Client: The target is acyl carrier protein from Synechococcus sp.: MSQEILEKVRSIVAEQLSVDAAEVKPESNFQNDLGADSLDTVELVMALEEAFDIEIPDEAAEGIATVGDAVSYIQEKKG

The starting binder is a nanobody, numbered sequentially along its chain: QVQLQESGGGLVQAGGSLRLSCTYSGQIASRALLGWFRQAPGKERETVATIRTDTGRIQYADAVKGRFTISRDNAKDTVYLEMNSLKPEDTAVYYCASIDLLPDGTLERNWGQGTQVTVSS

A model of the two together, with the target as the first chain:
């Protein structure tokens, strides 16, 4: 189940983007809803890779637009 | 703290080439992104090219793929950006930076002062 992953992703996203964790929902878009720019995106990917001990190549990162997309990717790589 | 100093910017005609250099002092973390970012007037700073220091993985922005090459010389504590086939839209202030992942999981951002690159048509 992705609840543990979701909560960890929410915490990381809130810290990296300086937003309230309550604003970070699975449907939240990093750029449009949470205000991430190109630099924020690079940093967020790095933080997620380290937190979950996975690799997120550029091709995969292009498919990650929402918090839910990130959770799904991480769940697939861990499972 | 890491301190970074860029050089090599200037004015160049479209189609031309420049090589930017960035020397850094202090110790870059074993897990970091080291590379180049740029900011054009009225636009947000954007990623150009980075090297992941722990894996060596290199990434380029789509707009510069095939034209720019990032490289690192660890013996000289220097990272380079070789820019070829320059276009007017490459005009920006180019920043060297390291984004270090600290042991407590926080990020430490170290920025150079920037170097101006102007590409005339």
């Amino acid at each position: 189940m992705s609840q543990e992953i979701l909560e960890k992703v929410r915490s990381i996203v809130a810290e990296q983007l300086s937003v309230d964790a309550a604003e970070v929902k699975p449907e939240s878009n990093f750029q449009n809803d949470l205000g991430a720019d190109s630099l924020d995106t690079v940093e967020l990917v790095m933080a997620l890779e380290e937190a979950f001990d996975i690799e997120i190549p550029d091709e995969a990162a292009e498919g990650i637009a929402t918090v839910g997309d990130a959770v799904s990717y991480i769940q697939e790589k861990k499972g | 703290q890491v301190q970074l100093q860029e050089s090599g910017g200037g004015l160049v005609q479209a189609g031309g080439s420049l090589r930017l250099s960035c020397t850094y002092s202090g110790q870059i973390a074993s897990r970091a992104l080291l590379g180049w970012f740029r900011q054009a007037p009225g636009k947000e700073r954007e990623t150009v090219a980075t090297i992941r220091t722990d894996t060596g993985r290199i990434q380029y922005a789509d707009a510069v793929k095939g034209r720019f090459t990032i490289s690192r010389d660890n013996a000289k504590d220097t990272v380079y950006l070789e820019m070829n086939s320059l276009k007017p839209e490459d005009t920006a202030v180019y920043y060297c930076a390291s984004i270090d992942l600290l042991p407590d999981g926080t990020l430490e951002r170290n920025w150079g002062q920037g170097t101006q690159v102007t590409v005339s048509s």

What is the site like?

Consultant: It is mostly helical. The target offers hydrophobic residues such as Ile12, Leu39, Val42 and Met46 among acidic ones such as Glu43, Glu49, Glu50 and Asp58. All structures and effects on binding here are computed predictions, not measurements.

Client: The starting binder has no reliable pose, so its contacts are unknown. The first trial changes its CDR2 arginine 52 to tryptophan. Would that outcompete the start?

Consultant: No, it would plausibly lose. The pose stays uncertain, so contacts offer no explanation.

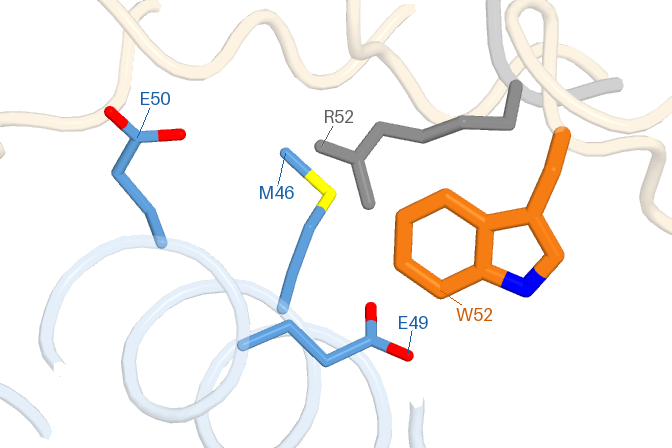
Arginine 52 to tryptophan near target Met46, Glu49 and Glu50, with the old side chain gray, the new one orange and target residues blue. The close-ups each come from a single predicted structure, whose polar contacts are dashed; the description keeps to bonds found in a majority of the models.

Client: Would changing arginine 31 to tyrosine, in CDR1, make the binder hold on any differently?

Consultant: Essentially no differently, by prediction. It still finds no settled position.

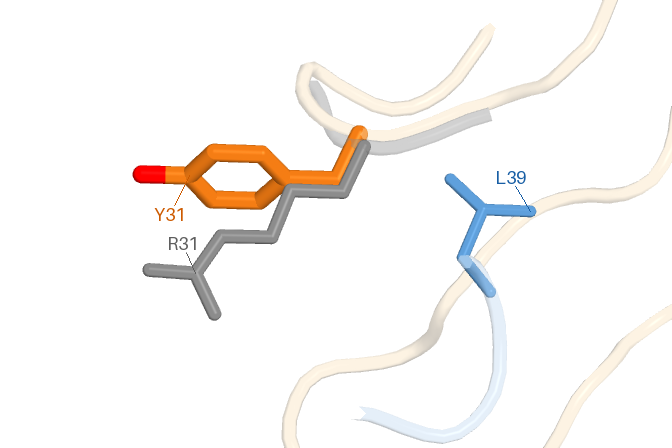
Arginine 31 to tyrosine with target Leu39, the old binder overlaid on the new pose.

Client: Is arginine 52 to lysine, with leucine 107 to tyrosine in CDR3, expected to enhance or reduce affinity?

Consultant: It is expected to reduce it. With two changes and no dependable pose, neither can be singled out.

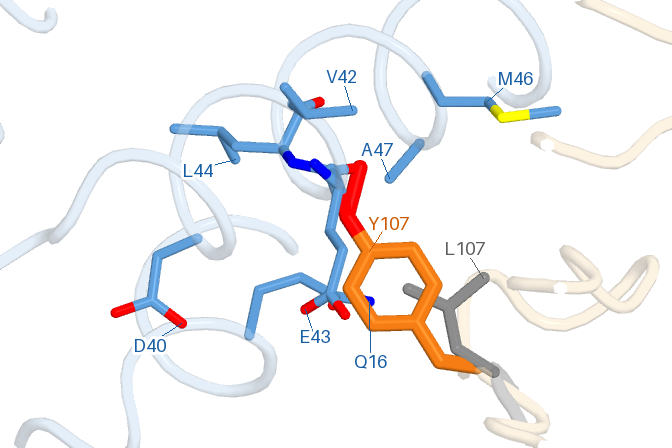
Leucine 107 to tyrosine near target Gln16, Glu43 and Met46.

Client: What happens to predicted affinity with alanine 32 to leucine in CDR1, plus leucine 107 to isoleucine?

Consultant: It falls. The placement remains unresolved, and so does the reason.

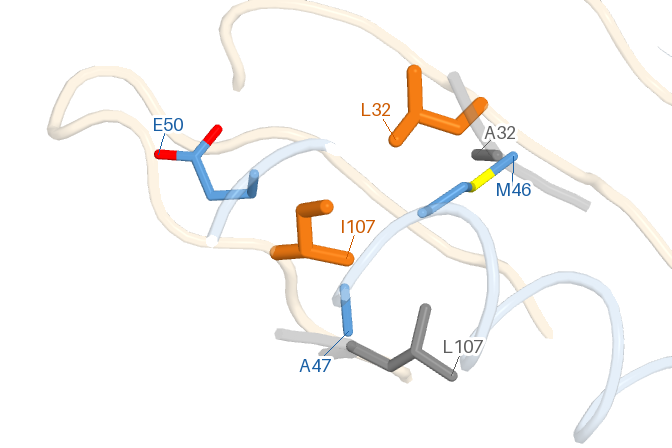
Alanine 32 to leucine and leucine 107 to isoleucine with target Met46, Ala47 and Glu50, the old binder overlaid on the new pose.

Client: What is the predicted effect of arginine 52 to glutamate?

Consultant: Decline. An acid may suit this acidic target poorly, but tryptophan also loses here, so giving up arginine may be the shared cost. No trustworthy pose confirms that.

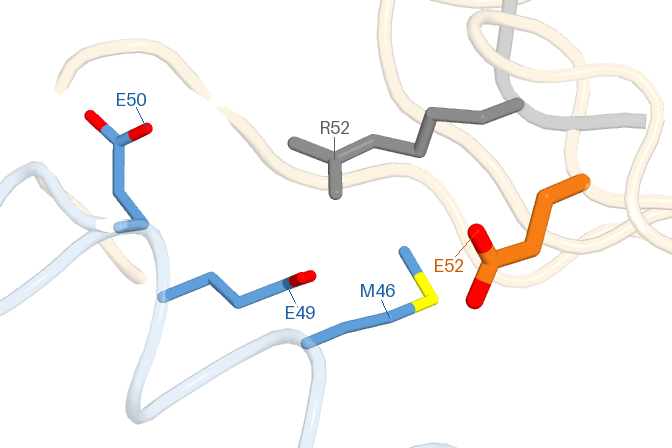
Arginine 52 to glutamate near target Met46, Glu49 and Glu50.

Client: Will leucine 33 to tryptophan in CDR1, with arginine 57 to isoleucine in CDR2, bind worse?

Consultant: Yes, worse in the prediction, again without a clear pose. The start remains the best design so far.

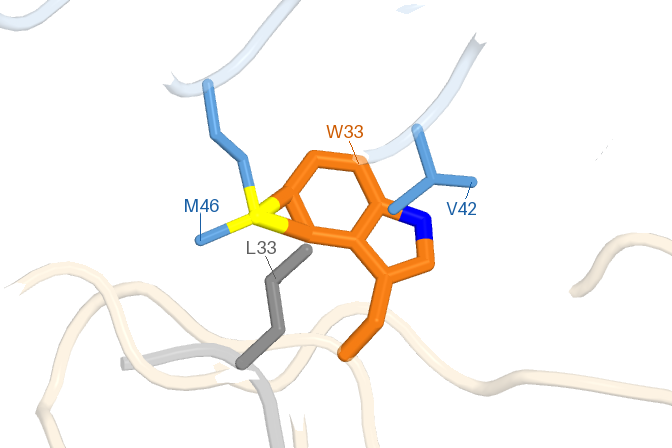
Leucine 33 to tryptophan near target Val42 and Met46.

Client: Would glutamine 59 to leucine, in CDR2, outcompete the start?

Consultant: Yes, plausibly by a wide margin. A confident pose appears, with Leu59 resting against target Ser38 and Leu39. Replacing a polar amide with a hydrocarbon probably gives the binder a hydrophobic anchor. This becomes the best design so far.

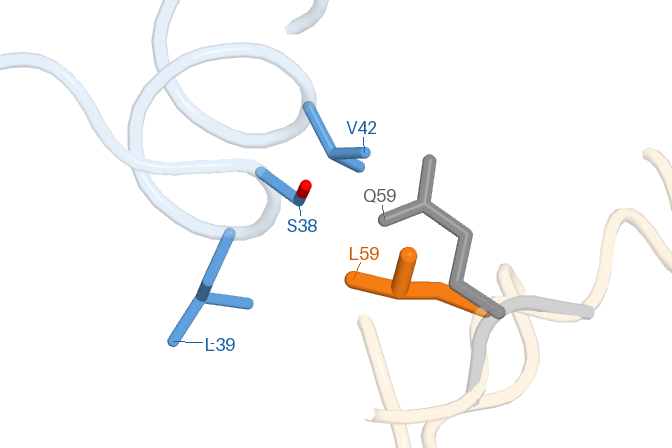
Glutamine 59 to leucine with target Ser38, Leu39 and Val42, the old binder overlaid on the new pose.

Client: In that design, CDR3's Gly105 only grazes target Gln16. Would glycine 105 to tyrosine alter binding?

Consultant: Yes, it is predicted to bind more strongly. Tyr105 lies against target Lys8, Ile12, Glu50 and Ala51, and its backbone hydrogen-bonds to Gln16. Binder Arg31, Arg52 and Thr106 also gain contact with target Met46, Val42 and Glu15, respectively. The ring likely fills space that glycine leaves empty. Tyr105 is carried forward alongside Leu59.

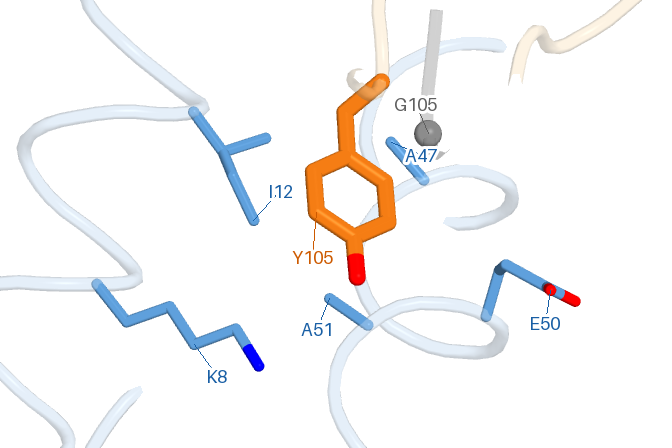
Glycine 105 to tyrosine among target Lys8, Ile12, Glu50 and Ala51.

Client: Binder Arg57 touches target Asp58 and forms a salt bridge with it. Is arginine 57 to asparagine expected to enhance or reduce affinity?

Consultant: It is expected to do neither. Asn57 hydrogen-bonds to Asp58 instead, which suggests that the positive charge is dispensable here. The change is not kept.

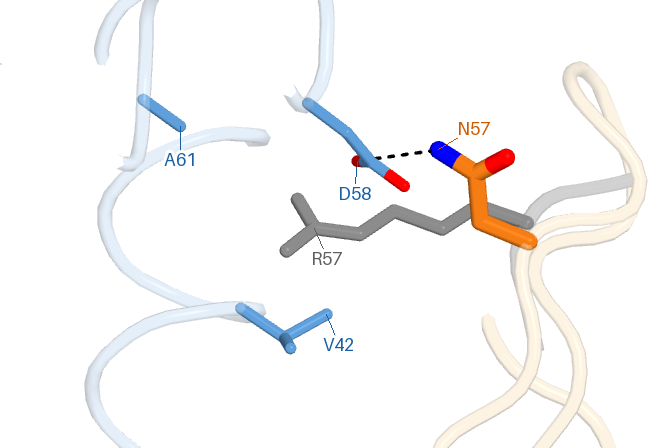
Arginine 57 to asparagine near target Val42, Asp58 and Ala61.

Client: Binder Leu59 sits on target Ser38 and Leu39, while CDR3's Arg109 pairs with target Glu43. How does predicted affinity respond to leucine 59 to tyrosine plus arginine 109 to lysine?

Consultant: It falls sharply. Lys109 keeps the salt bridge, but Tyr59 trades its partners for target Val42. Binder Arg31 and Arg52 lose their packing on target Met46 and Val42. The larger ring may unseat the binder, though neither change is tested alone.

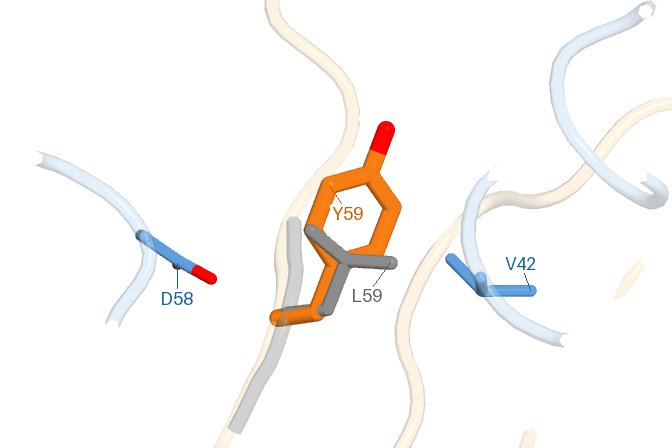
Leucine 59 to tyrosine with target Val42 and Asp58, the old binder overlaid on the new pose.

Client: Binder Leu107 lies against target Gln16 and Glu43. What verdict describes the prediction for leucine 107 to aspartate?

Consultant: Decline. Asp107 hydrogen-bonds to Gln16 but brings a negative charge close to Glu43. Binder Ile99 gains contact with Glu43, while binder Arg31 and Leu101 come away from target Met46. Repulsion and lost packing probably outweigh the new bond.

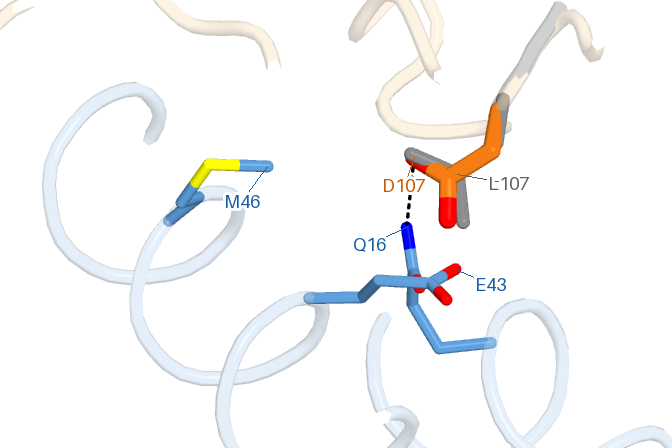
Leucine 107 to aspartate near target Gln16, Glu43 and Met46.

Client: CDR1's Ser30 has no consistent contact, and Tyr105 covers target Lys8, Ile12, Glu50 and Ala51. Will serine 30 to glutamine with tyrosine 105 to tryptophan bind worse?

Consultant: Yes, far worse by prediction. Yet Gln30 makes no lasting contact either, and Trp105 keeps the same partners and the backbone bond to target Gln16. The contacts leave this loss unexplained.

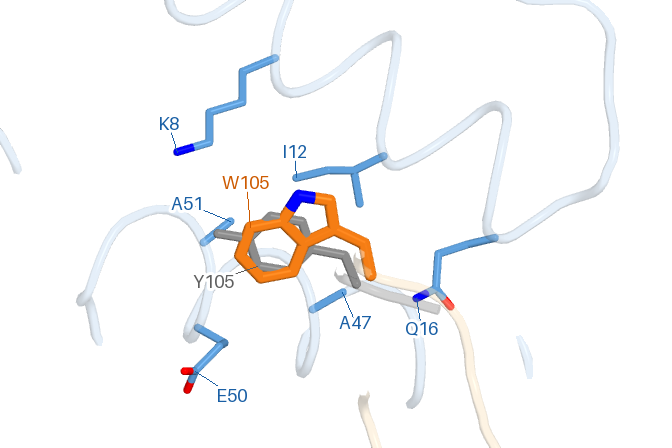
Tyrosine 105 to tryptophan among target Lys8, Ile12, Gln16, Glu50 and Ala51.

Client: Binder Ala32 just brushes target Met46. Would alanine 32 to aspartate outcompete the best design so far?

Consultant: No, it would plausibly lose heavily, and the pose becomes unreliable. A charged group is probably costly beside hydrophobic Met46. Since leucine here is also part of a losing pair, room may be limited too.

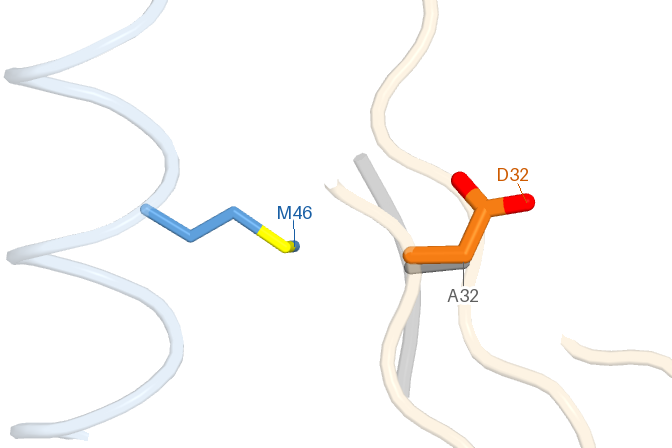
Alanine 32 to aspartate beside target Met46.

Client: Binder Leu33 contacts target Val42 and Met46, and Arg57 still pairs with target Asp58. Would leucine 33 to isoleucine with arginine 57 to methionine bind differently?

Consultant: Yes, more strongly in the model. Ile33 keeps both partners and adds target Glu43, which binder Ile99 now touches too. Met57 gives up the salt bridge and settles on Val42. Fuller coverage of the hydrophobic patch may explain the gain, but the credit cannot be divided. Both changes join the best design so far.

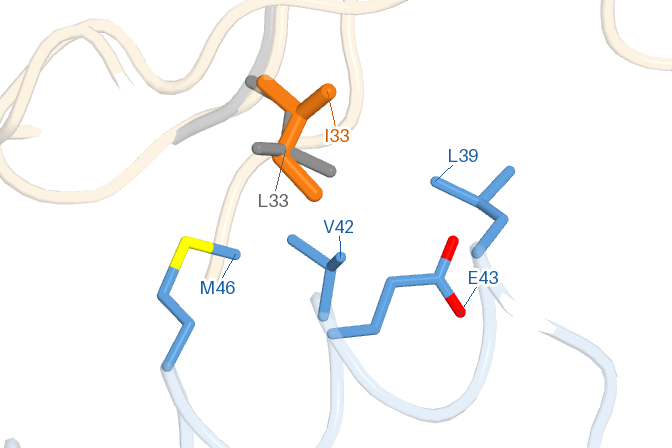
Leucine 33 to isoleucine near target Leu39, Val42, Glu43 and Met46.

Client: Binder Arg31 lies on target Met46, Glu49 and Glu50, with salt bridges to both acids. CDR2's Thr50 hardly reaches target Leu39. Should arginine 31 to glutamate plus threonine 50 to leucine enhance or reduce affinity?

Consultant: A large reduction is expected. Glu31 loses both bridges and puts like charge near target Glu50. Leu50 meets target Leu39, but binder Leu59 loses that contact. Either the charge reversal or displacement of the anchor could be responsible.

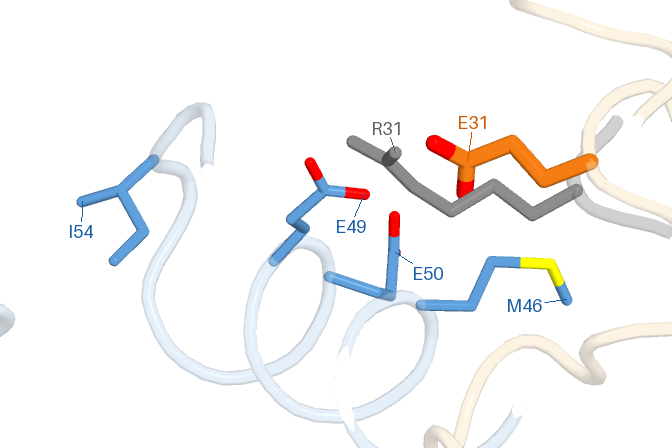
Arginine 31 to glutamate near target Met46, Glu49, Glu50 and Ile54.

Client: CDR3's Leu101 touches target Met46, Ala47 and Glu50, and Leu107 touches Gln16 and Glu43. Where does predicted affinity go with leucine 101 to phenylalanine and leucine 107 to glutamate?

Consultant: It falls steeply. Phe101 swaps Glu50 for Glu43, while Glu107 keeps its partners but sets its charge beside Glu43. Binder Ile33 loses target Val42 and Glu43, and binder Ile99 loses target Leu39. Repulsion would fit the aspartate result, though the bulkier ring may also disturb the packing.

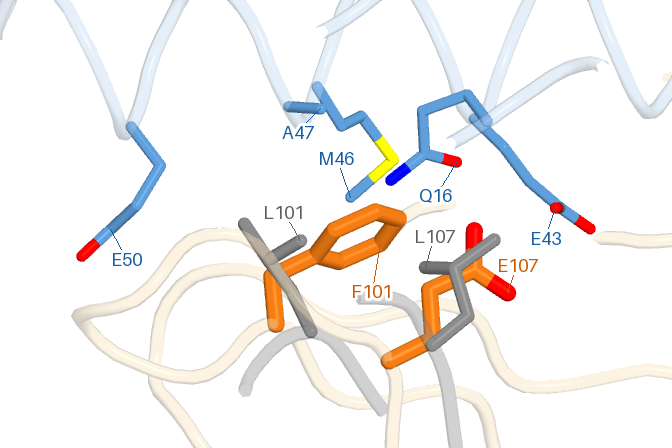
Leucine 101 to phenylalanine and leucine 107 to glutamate near target Gln16, Glu43, Met46, Ala47 and Glu50.

Client: Binder Tyr105 now rests on target Ile12, Glu50 and Ala51, with its backbone bonded to Gln16. What is the predicted effect of tyrosine 105 to phenylalanine?

Consultant: None. Phe105 preserves all those contacts, so the ring seems to matter more than the hydroxyl. Tyrosine stays.

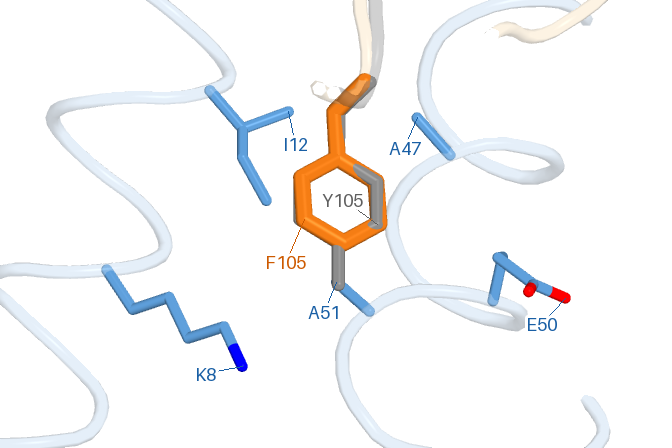
Tyrosine 105 to phenylalanine near target Ile12, Glu50 and Ala51.

Client: Binder Arg52 lies across target Val42 and Met46 and forms a salt bridge with Glu49. Leu107 still meets target Gln16 and Glu43. Will arginine 52 to serine with leucine 107 to phenylalanine bind worse?

Consultant: Yes, it is predicted to be much worse. Ser52 only skims Met46, and the bridge is gone. Phe107 adds Met46 to its partners, but binder Ile99 loses Glu43. Losing arginine's reach and charge would fit the earlier trials at 52, although Phe107 may contribute.

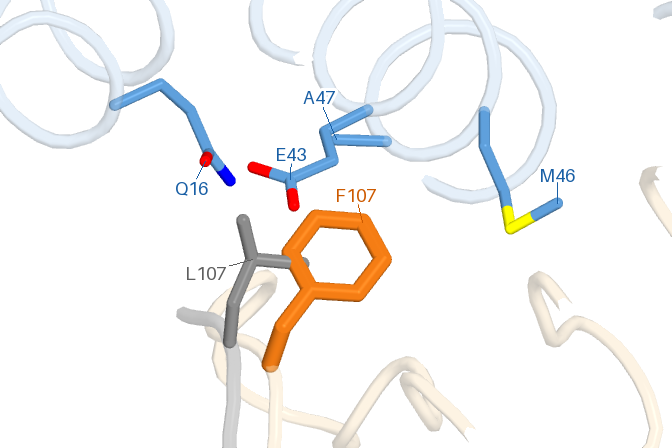
Leucine 107 to phenylalanine near target Gln16, Glu43, Met46 and Ala47.

Client: Which design is best overall?

Consultant: The one combining glutamine 59 to leucine, glycine 105 to tyrosine, leucine 33 to isoleucine and arginine 57 to methionine. It has a confident modelled interface and is predicted to bind far better than the start.

Its sequence is: QVQLQESGGGLVQAGGSLRLSCTYSGQIASRAILGWFRQAPGKERETVATIRTDTGMILYADAVKGRFTISRDNAKDTVYLEMNSLKPEDTAVYYCASIDLLPDYTLERNWGQGTQVTVSS

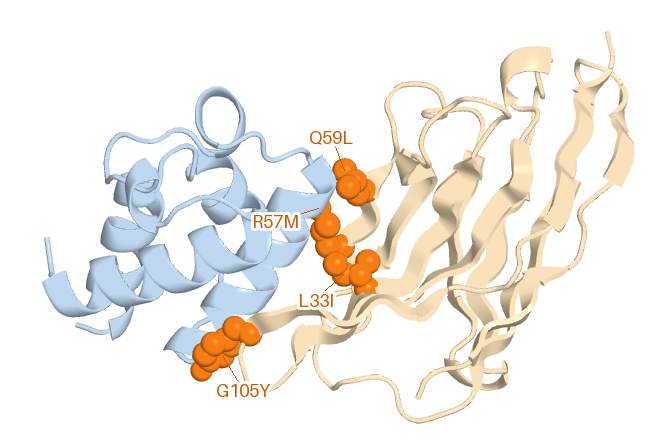
The final complex, with the target pale blue, the binder pale orange and side chains that differ from the start as orange spheres.

Client: What does this target want from a binder?

Consultant: The predictions favor hydrophobic side chains over the target's Leu39, Val42 and Met46. Binder Leu59 is the clearest single gain, supported by Ile33, Met57, Ile99, Leu101 and framework Phe37. They also favor tyrosine or phenylalanine at binder position 105, against target Ile12 and Ala51, and leucine at 107, beside target Gln16 and Glu43.

Around that packing, the favored design keeps positive charges facing the target's acids: Arg31 with Glu49 and Glu50, Arg52 with Glu49, and Arg109 with Glu43. The salt bridge to target Asp58 appears optional.

The predictions argue against acids at binder positions 32, 52 and 107, and probably 31. Larger aromatics at 33, 59, 101 and 107, and tryptophan at 105, also call for caution, though each appears only in a losing pair of changes.